# A nanobody against a Desertihabitans DUF393 protein

The target is a DUF393 domain-containing protein from Desertihabitans, and the sequence used may represent one domain of it.

Target sequence: MTVPALLVYDGRCGFCTAWARWGEGRLGADEVAVRPSQSLDLAALGTTQQRADTEVLLITEDRRVRGGAEAIAGWLAYGPWWARLAAAVLRLPPVRPLARAGYRWVADHRYRLPAPRRR

Starting nanobody (VHH, 120 residues): QVQLQESGGGSVQAGGSLRLSCVASGSISSIYAMDWYRQAPGKQRELVAGISSSGNTNYGDFVKGRFTISRDNAKNTVYLQMDSLKPEDTAVYYCAALARDSRGRLGDYWGHGTQVTVSS

Modelled complex:
Amino acid sequence: MTVPALLVYDGRCGFCTAWARWGEGRLGADEVAVRPSQSLDLAALGTTQQRADTEVLLITEDRRVRGGAEAIAGWLAYGPWWARLAAAVLRLPPVRPLARAGYRWVADHRYRLPAPRRR
Amino acid sequence: QVQLQESGGGSVQAGGSLRLSCVASGSISSIYAMDWYRQAPGKQRELVAGISSSGNTNYGDFVKGRFTISRDNAKNTVYLQMDSLKPEDTAVYYCAALARDSRGRLGDYWGHGTQVTVSS
Repeated sequence: MTVPALLVYDGRCGFCTAWARWGEGRLGADEVAVRPSQSLDLAALGTTQQRADTEVLLITEDRRVRGGAEAIAGWLAYGPWWARLAAAVLRLPPVRPLARAGYRWVADHRYRLPAPRRR
Repeated sequence: QVQLQESGGGSVQAGGSLRLSCVASGSISSIYAMDWYRQAPGKQRELVAGISSSGNTNYGDFVKGRFTISRDNAKNTVYLQMDSLKPEDTAVYYCAALARDSRGRLGDYWGHGTQVTVSS
């Protein structure tokens, strides 16, 4: 089916994969495709493997690429009411820098985070 | 509309081999990836292998060199060669493609799945 958005995650990261699988069924299952960056033609999608290795990406049908905390907020916006509320909170001006800092910390430590059962 | 058709599934004894095929057809303007996923009863779906249109491959950790993904760009076909099969590999195998249709709309397309059964 056609989808308005694509979520690109680091498929070599167990933590990233576990959360991507969790969200796939809950955050816009019919609206957001979820794929690992390693098996995508990223150049044709308007981004790079280097960027995909740095942060999670949300690519929309208008071909805009959002990364990190902005990608997470965009993904949550496709979800149920509680996820949409979380997205709105993450987009508040005083919260946005905190969300970006929090995301960067997680991204910098993602291979140290527990994900022993990424299935 | 875009359609995926899997073939090549079946039953095999442990240690045996199977080759799965998946053909993408329909109104396709571009393909960004073709992937194989599997889902055993009571388990979450997991990536087996994926290949991009430029030939970049990715394999699930459990594959450990036993499976090989390949593609035929002229036929929009992806193959999964599965060697040294174990009973743990028993699952329904799904072909998936991330592609744009003829109107340029991004789509996430899935096949119906083909059963692979590995007996001990």

The site ran from the target's N terminus across a strand bearing Arg35 to the stretch from Gln38 to Leu45, with Arg21, Glu24 and Arg63 also involved. Numbering is sequential along each chain and follows no antibody scheme. All structures and effects on binding were computed from predictions of the interface, and none was measured. Each mutant was built on and compared with the template, the best design up to that point.

## Around the target's Arg63 and Gln38

The Y32F, R100E mutant was predicted to perform better against the target than the starting template. In CDR1, Phe32 kept the tyrosine's backbone hydrogen bond to target Asp41 and its packing against Ala44 and Leu45. In CDR3, Arg100 had sat near the like-charged target Arg63, whereas Glu100 formed a salt bridge with it. Turning repulsion into attraction is the likelier explanation, although neither mutation was tested alone. Both were carried forward.

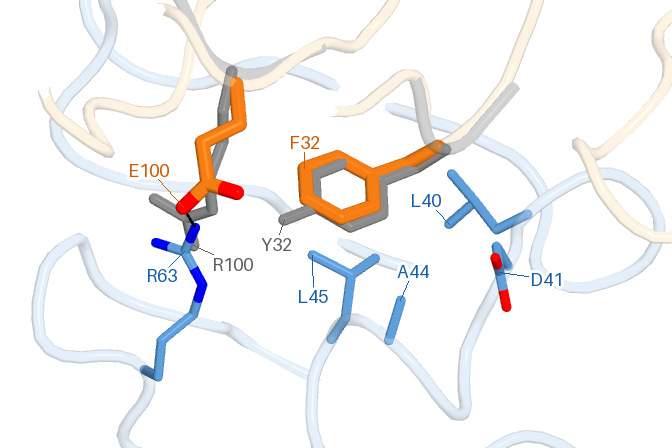
Y32F and R100E near target Asp41, Ala44, Leu45 and Arg63, with old side chains gray, new ones orange and target residues blue. Here and below, any dashes link polar atoms that lie close in one sampled model; a bond that most other predictions lack is treated as absent in the text.

In simulations of the complex, the I51R, T57D, L106Y mutant bound far less favorably than the template. CDR3 Tyr106 kept the leucine's backbone bond to target Val3 but traded packing there for Leu6, Leu45, Ile59, Thr60 and Arg63, hydrogen-bonding to Arg63 and the Thr60 backbone. In CDR2, position 51 still only grazed target Ser39, position 57 lost its faint contacts, and Ser52 lost its backbone bond to Ser39. Arg51 or Asp57 may have unsettled that loop, outweighing the added contacts.

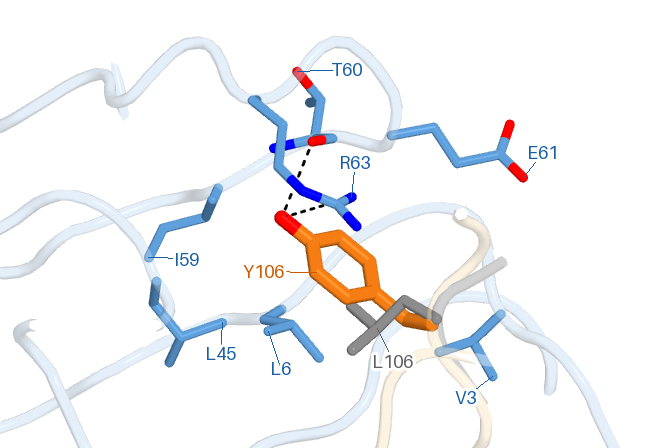
L106Y with target Val3, Leu6, Leu45, Ile59, Thr60 and Arg63.

What I51N, N58Q and D101Q produced was weaker predicted binding. CDR2 Gln58 kept the asparagine's contact with target Gln38 and reached Gly11, hydrogen-bonding to its backbone. CDR3 Gln101 leaned more firmly on target Thr2, while position 51 remained marginal. These contacts did not explain the decline. Ile51 usually faces a nanobody's core, so a polar replacement may have been costly.

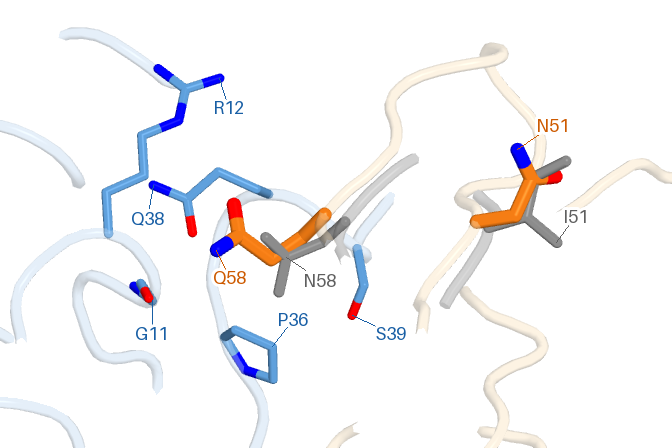
N58Q and I51N with target Gly11, Pro36, Gln38 and Ser39.

## CDR3, the target's N terminus and Arg35

With A97E, G107V and D108Y, the nanobody likely ranked far below the template as a binder. No reliable complex was obtained. In the template, Ala97 lay at the fringe of target Arg35, and Gly107 brushed Met1 to Val3. Asp108 formed a salt bridge with target Arg35, a backbone bond with Met1, and packing contacts with Val3 and Ala33. All the replacements added bulk to this region.

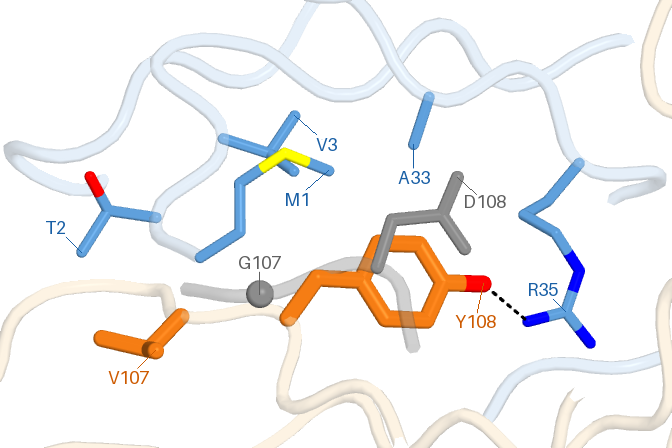
D108Y and G107V with target Met1, Thr2, Val3, Ala33 and Arg35.

When D108Y alone was introduced into the template, predicted binding declined sharply. The nanobody again could not be placed with confidence, so this mutation was enough to account for the previous result. Tyrosine removed the charge that paired with target Arg35, and its ring may have fitted poorly beside Val3 and Ala33.

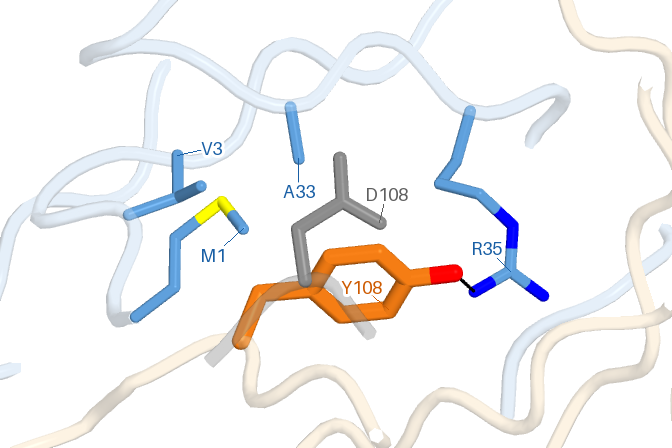
D108Y with target Met1, Val3, Ala33 and Arg35.

Against the target, the G107A, D108L mutant was predicted to perform about on a par with the template, which was retained. The nanobody shifted: Ala107 grazed target Ala5, and Leu108 lay against Glu31 and Ala33 without the salt bridge. Framework Tyr37 and Arg45 gained hydrogen bonds to target Glu24 and Ala29, while Phe32 and Ser52 lost their backbone bonds to the target. The charge at 108 thus seemed dispensable in a different pose, suggesting that tyrosine's shape had also mattered.

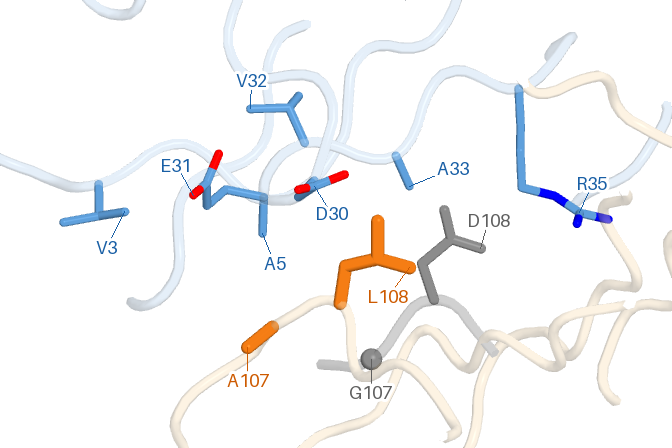
D108L and G107A with target Val3, Ala5, Glu31, Ala33 and Arg35.

The G50D, E100P, G107A mutant bound much less favorably than the template in simulations. Its position on the target was uncertain. Proline could not keep the Glu100 salt bridge to target Arg63 and would constrain CDR3, while aspartate put a charge where CDR2 Gly50 had skimmed target Ser39. Ala107 had just been tolerated in another context, making it the least likely cause.

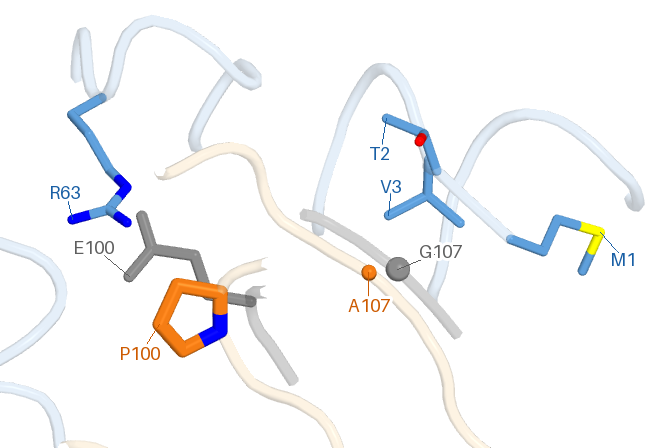
G107A and E100P with target Met1, Thr2, Val3 and Arg63.

## CDR2 and target residues 38 to 41

S52F, S53R and L106R together produced far weaker predicted binding. No dependable pose emerged. In the template, Ser52 made a backbone bond with target Ser39 and nestled against Leu40 and Asp41, while Ser53 hydrogen-bonded to Asp41. Large replacements could have crowded this close approach. Arg106 also put a charge where leucine had rested against the nonpolar target Val3.

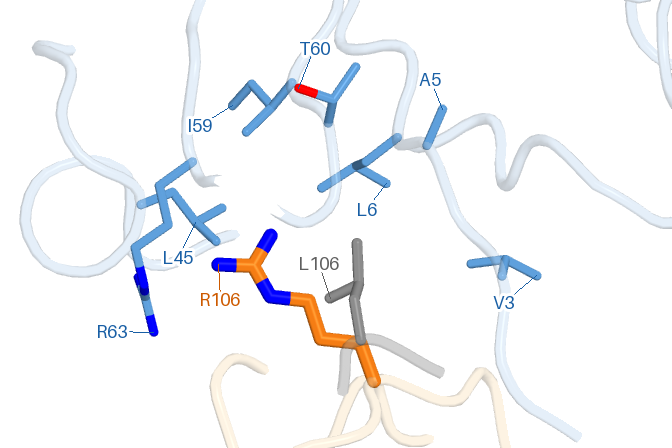
L106R with target Val3, Ala5, Leu6 and Arg63.

With S52Y alone, the nanobody likely ranked far below the template. This mutant also lacked a credible docked arrangement. Together with the Phe52 result, it suggested that an aromatic ring had no room where serine sat against target Ser39, Leu40 and Asp41.

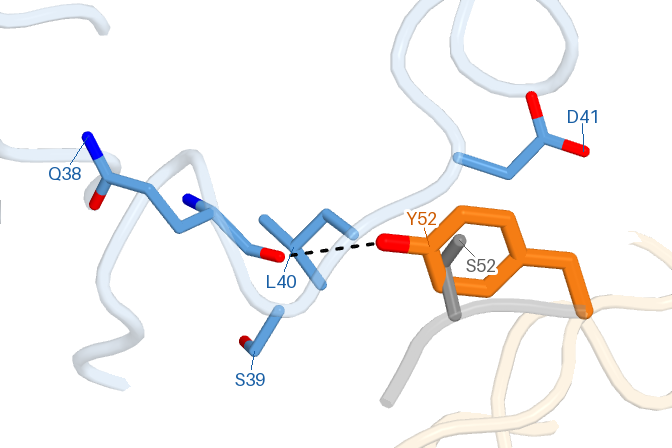
S52Y with target Gln38, Ser39, Leu40 and Asp41.

When G50S was introduced, modelled binding fell steeply. Ser50 pressed against target Ser39, which glycine had hardly reached, and nearby Ser52 lost its backbone bond to that residue. Even a small side chain may have displaced CDR2, an interpretation that also fitted the earlier mutant containing Asp50.

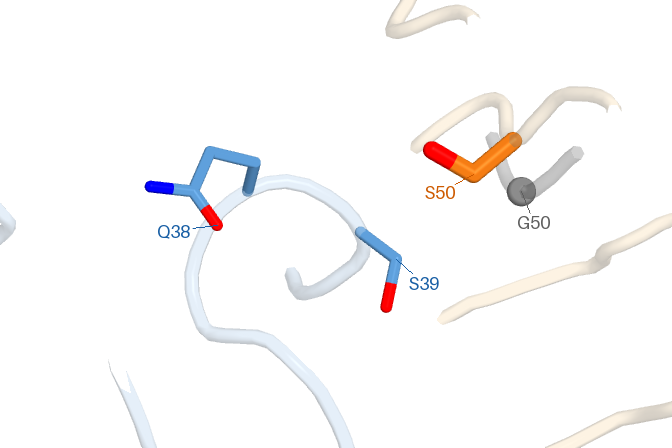
G50S with target Gln38 and Ser39.

The N58R, G107S mutant was predicted to perform far worse against the target than the template. The modelled complex was too uncertain to read contacts from. A long, charged side chain had replaced Asn58 beside target Gln38, and serine had removed glycine's backbone freedom near the target's N terminus. Either could have been responsible.

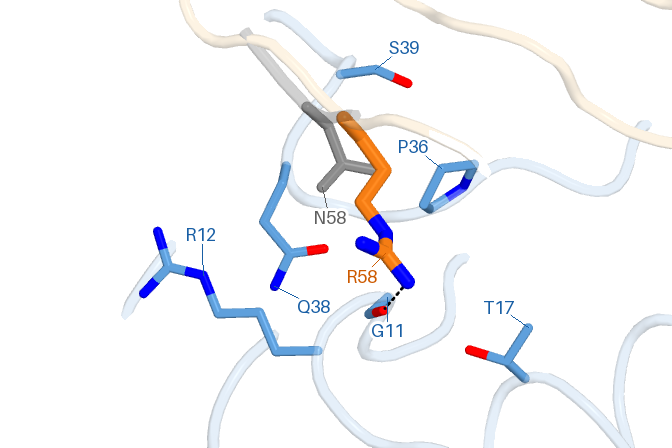
N58R with target Gly11, Arg12, Pro36, Gln38 and Ser39.

In simulations, the F32Q, N58S, L106G mutant bound far less favorably than the template. It found no well-defined position. Phe32 had covered target Ala44 and Leu45, Asn58 had met Gln38, and Leu106 had rested on Val3. Smaller or more polar replacements plausibly stripped packing from all three loops at once.

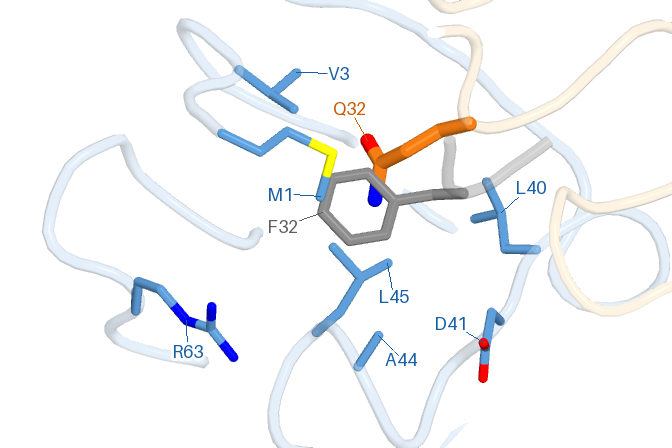
F32Q with target Leu40, Asp41, Ala44 and Leu45.

What N58Y produced was tighter predicted binding. Where asparagine had rested on target Gln38 alone, Tyr58 spread across Gly11, Pro36, Gln38 and Ser39 and hydrogen-bonded to the Gly11 backbone. Framework Tyr37 also gained packing and a hydrogen bond with target Arg35. Gln58 had made a Gly11 bond in a weaker mutant, so the ring's broad coverage may have been the advantage, though the mutations accompanying Gln58 clouded that comparison. This mutant became the template.

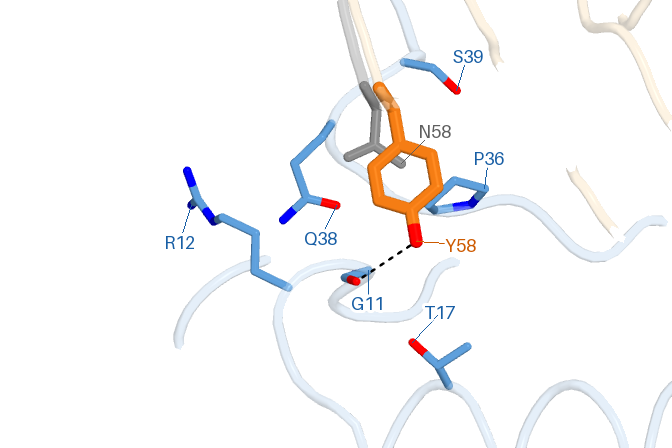
N58Y with target Gly11, Pro36, Gln38 and Ser39.

With T57H, the nanobody likely ranked alongside the template as a binder. Histidine, like threonine, only skirted target Gln38, suggesting that this CDR2 side chain contributed little. A salt bridge appeared between framework Glu46 and target Arg21 without a clear benefit, and the mutation was not kept.

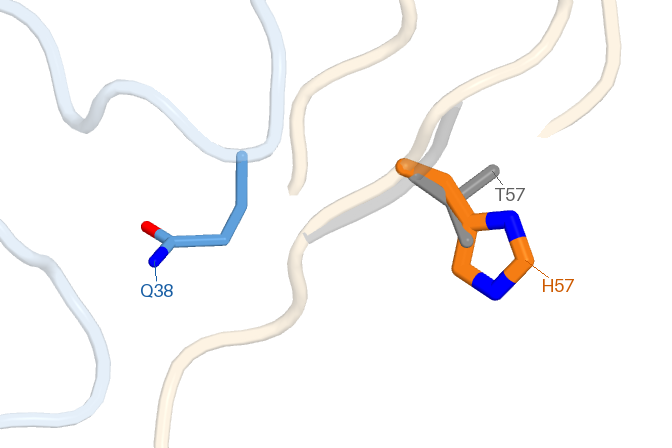
T57H with target Gln38.

## CDR1 and target residues 35 to 45

When A33R, S53G and N56I were introduced, predicted binding dropped heavily. No trustworthy binding mode remained. CDR1 Ala33 had sat against target Leu40, where a long, charged arginine was probably awkward. In CDR2, Gly53 lacked the hydroxyl suited to bonding with target Asp41, and Ile56 replaced a polar residue lying lightly along Gln38 to Leu40. Their effects could not be separated.

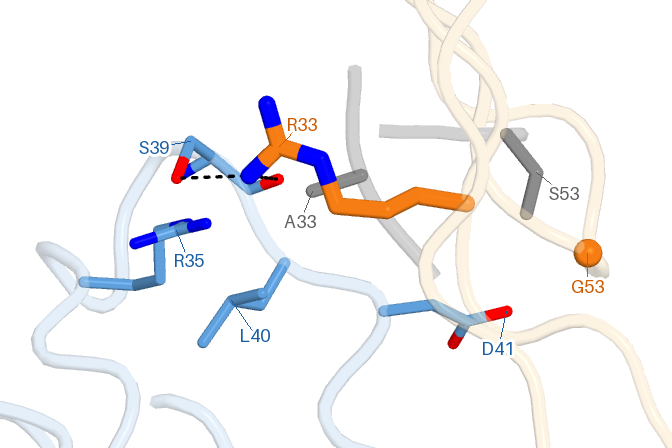
A33R and S53G with target Arg35, Ser39, Leu40 and Asp41.

Against the target, the F32L, D35Y, E100Q mutant was predicted to perform better than the template. Leu32 kept contact with target Leu45 but gave up Ala44 and the Asp41 backbone bond. CDR1 Tyr35 exchanged aspartate's salt bridge with target Arg35 for packing against Arg35 and Ser39, still hydrogen-bonding to Ser39. Gln100 held target Arg63 through a neutral hydrogen bond in place of a salt bridge.

Elsewhere, framework Gln44 and Glu46 gained interactions with target Arg21, and Asn56 bonded to the Leu40 backbone. Binder Ala33 lost contact with Leu40, and Ser52 lost both its Asp41 contact and its Ser39 bond, so that bond was evidently not essential. Better packing may have offset the lost charge pairs, but no mutation could be credited individually. All three were kept.

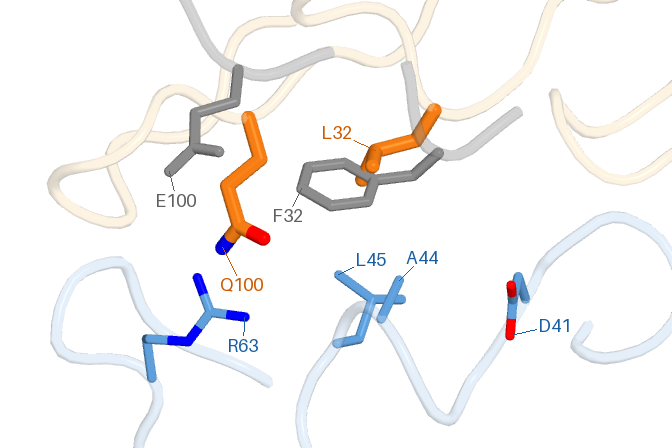
F32L and E100Q with target Asp41, Ala44, Leu45 and Arg63.

## The interface as a whole

The best design carried Y32L, D35Y, N58Y and R100Q relative to the start. It was predicted to bind far better than the starting nanobody, with a confidently modelled interface.

Final sequence: QVQLQESGGGSVQAGGSLRLSCVASGSISSILAMYWYRQAPGKQRELVAGISSSGNTYYGDFVKGRFTISRDNAKNTVYLQMDSLKPEDTAVYYCAALAQDSRGRLGDYWGHGTQVTVSS

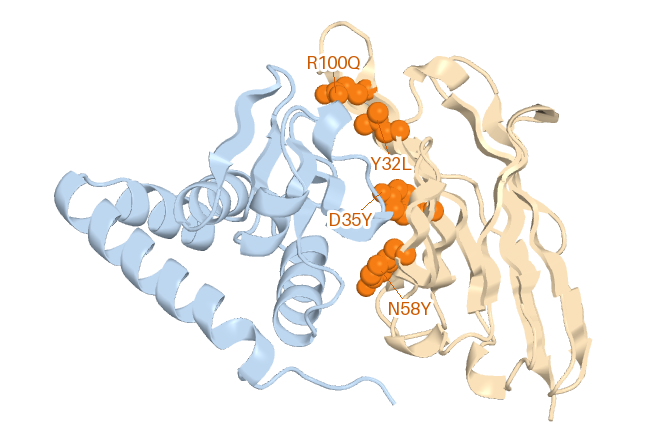
The final complex, with the target pale blue, the nanobody pale orange and side chains that differ from the start as orange spheres.

The predictions favored tyrosine at binder position 58, covering target Gly11, Pro36, Gln38 and Ser39; this was the only gain traced to a single mutation. They also favored an acidic or neutral hydrogen-bond acceptor at 100 facing target Arg63, and a hydrophobic residue at 32 against target Leu45. In the best design, Tyr35, Tyr37 and Asp108 surrounded target Arg35, Leu106 and Asp108 anchored the target's N terminus through backbone bonds, and framework Gln44 and Glu46 held target Arg21.

Near target Ser39 to Asp41, the predictions favored keeping the binder small, with glycine at 50 and serine at 52. The clearest changes to avoid were a side chain at 50 and an aromatic ring at 52 or 108. Replacing Ile51 or Leu106 also looked risky, although both were changed only alongside other mutations.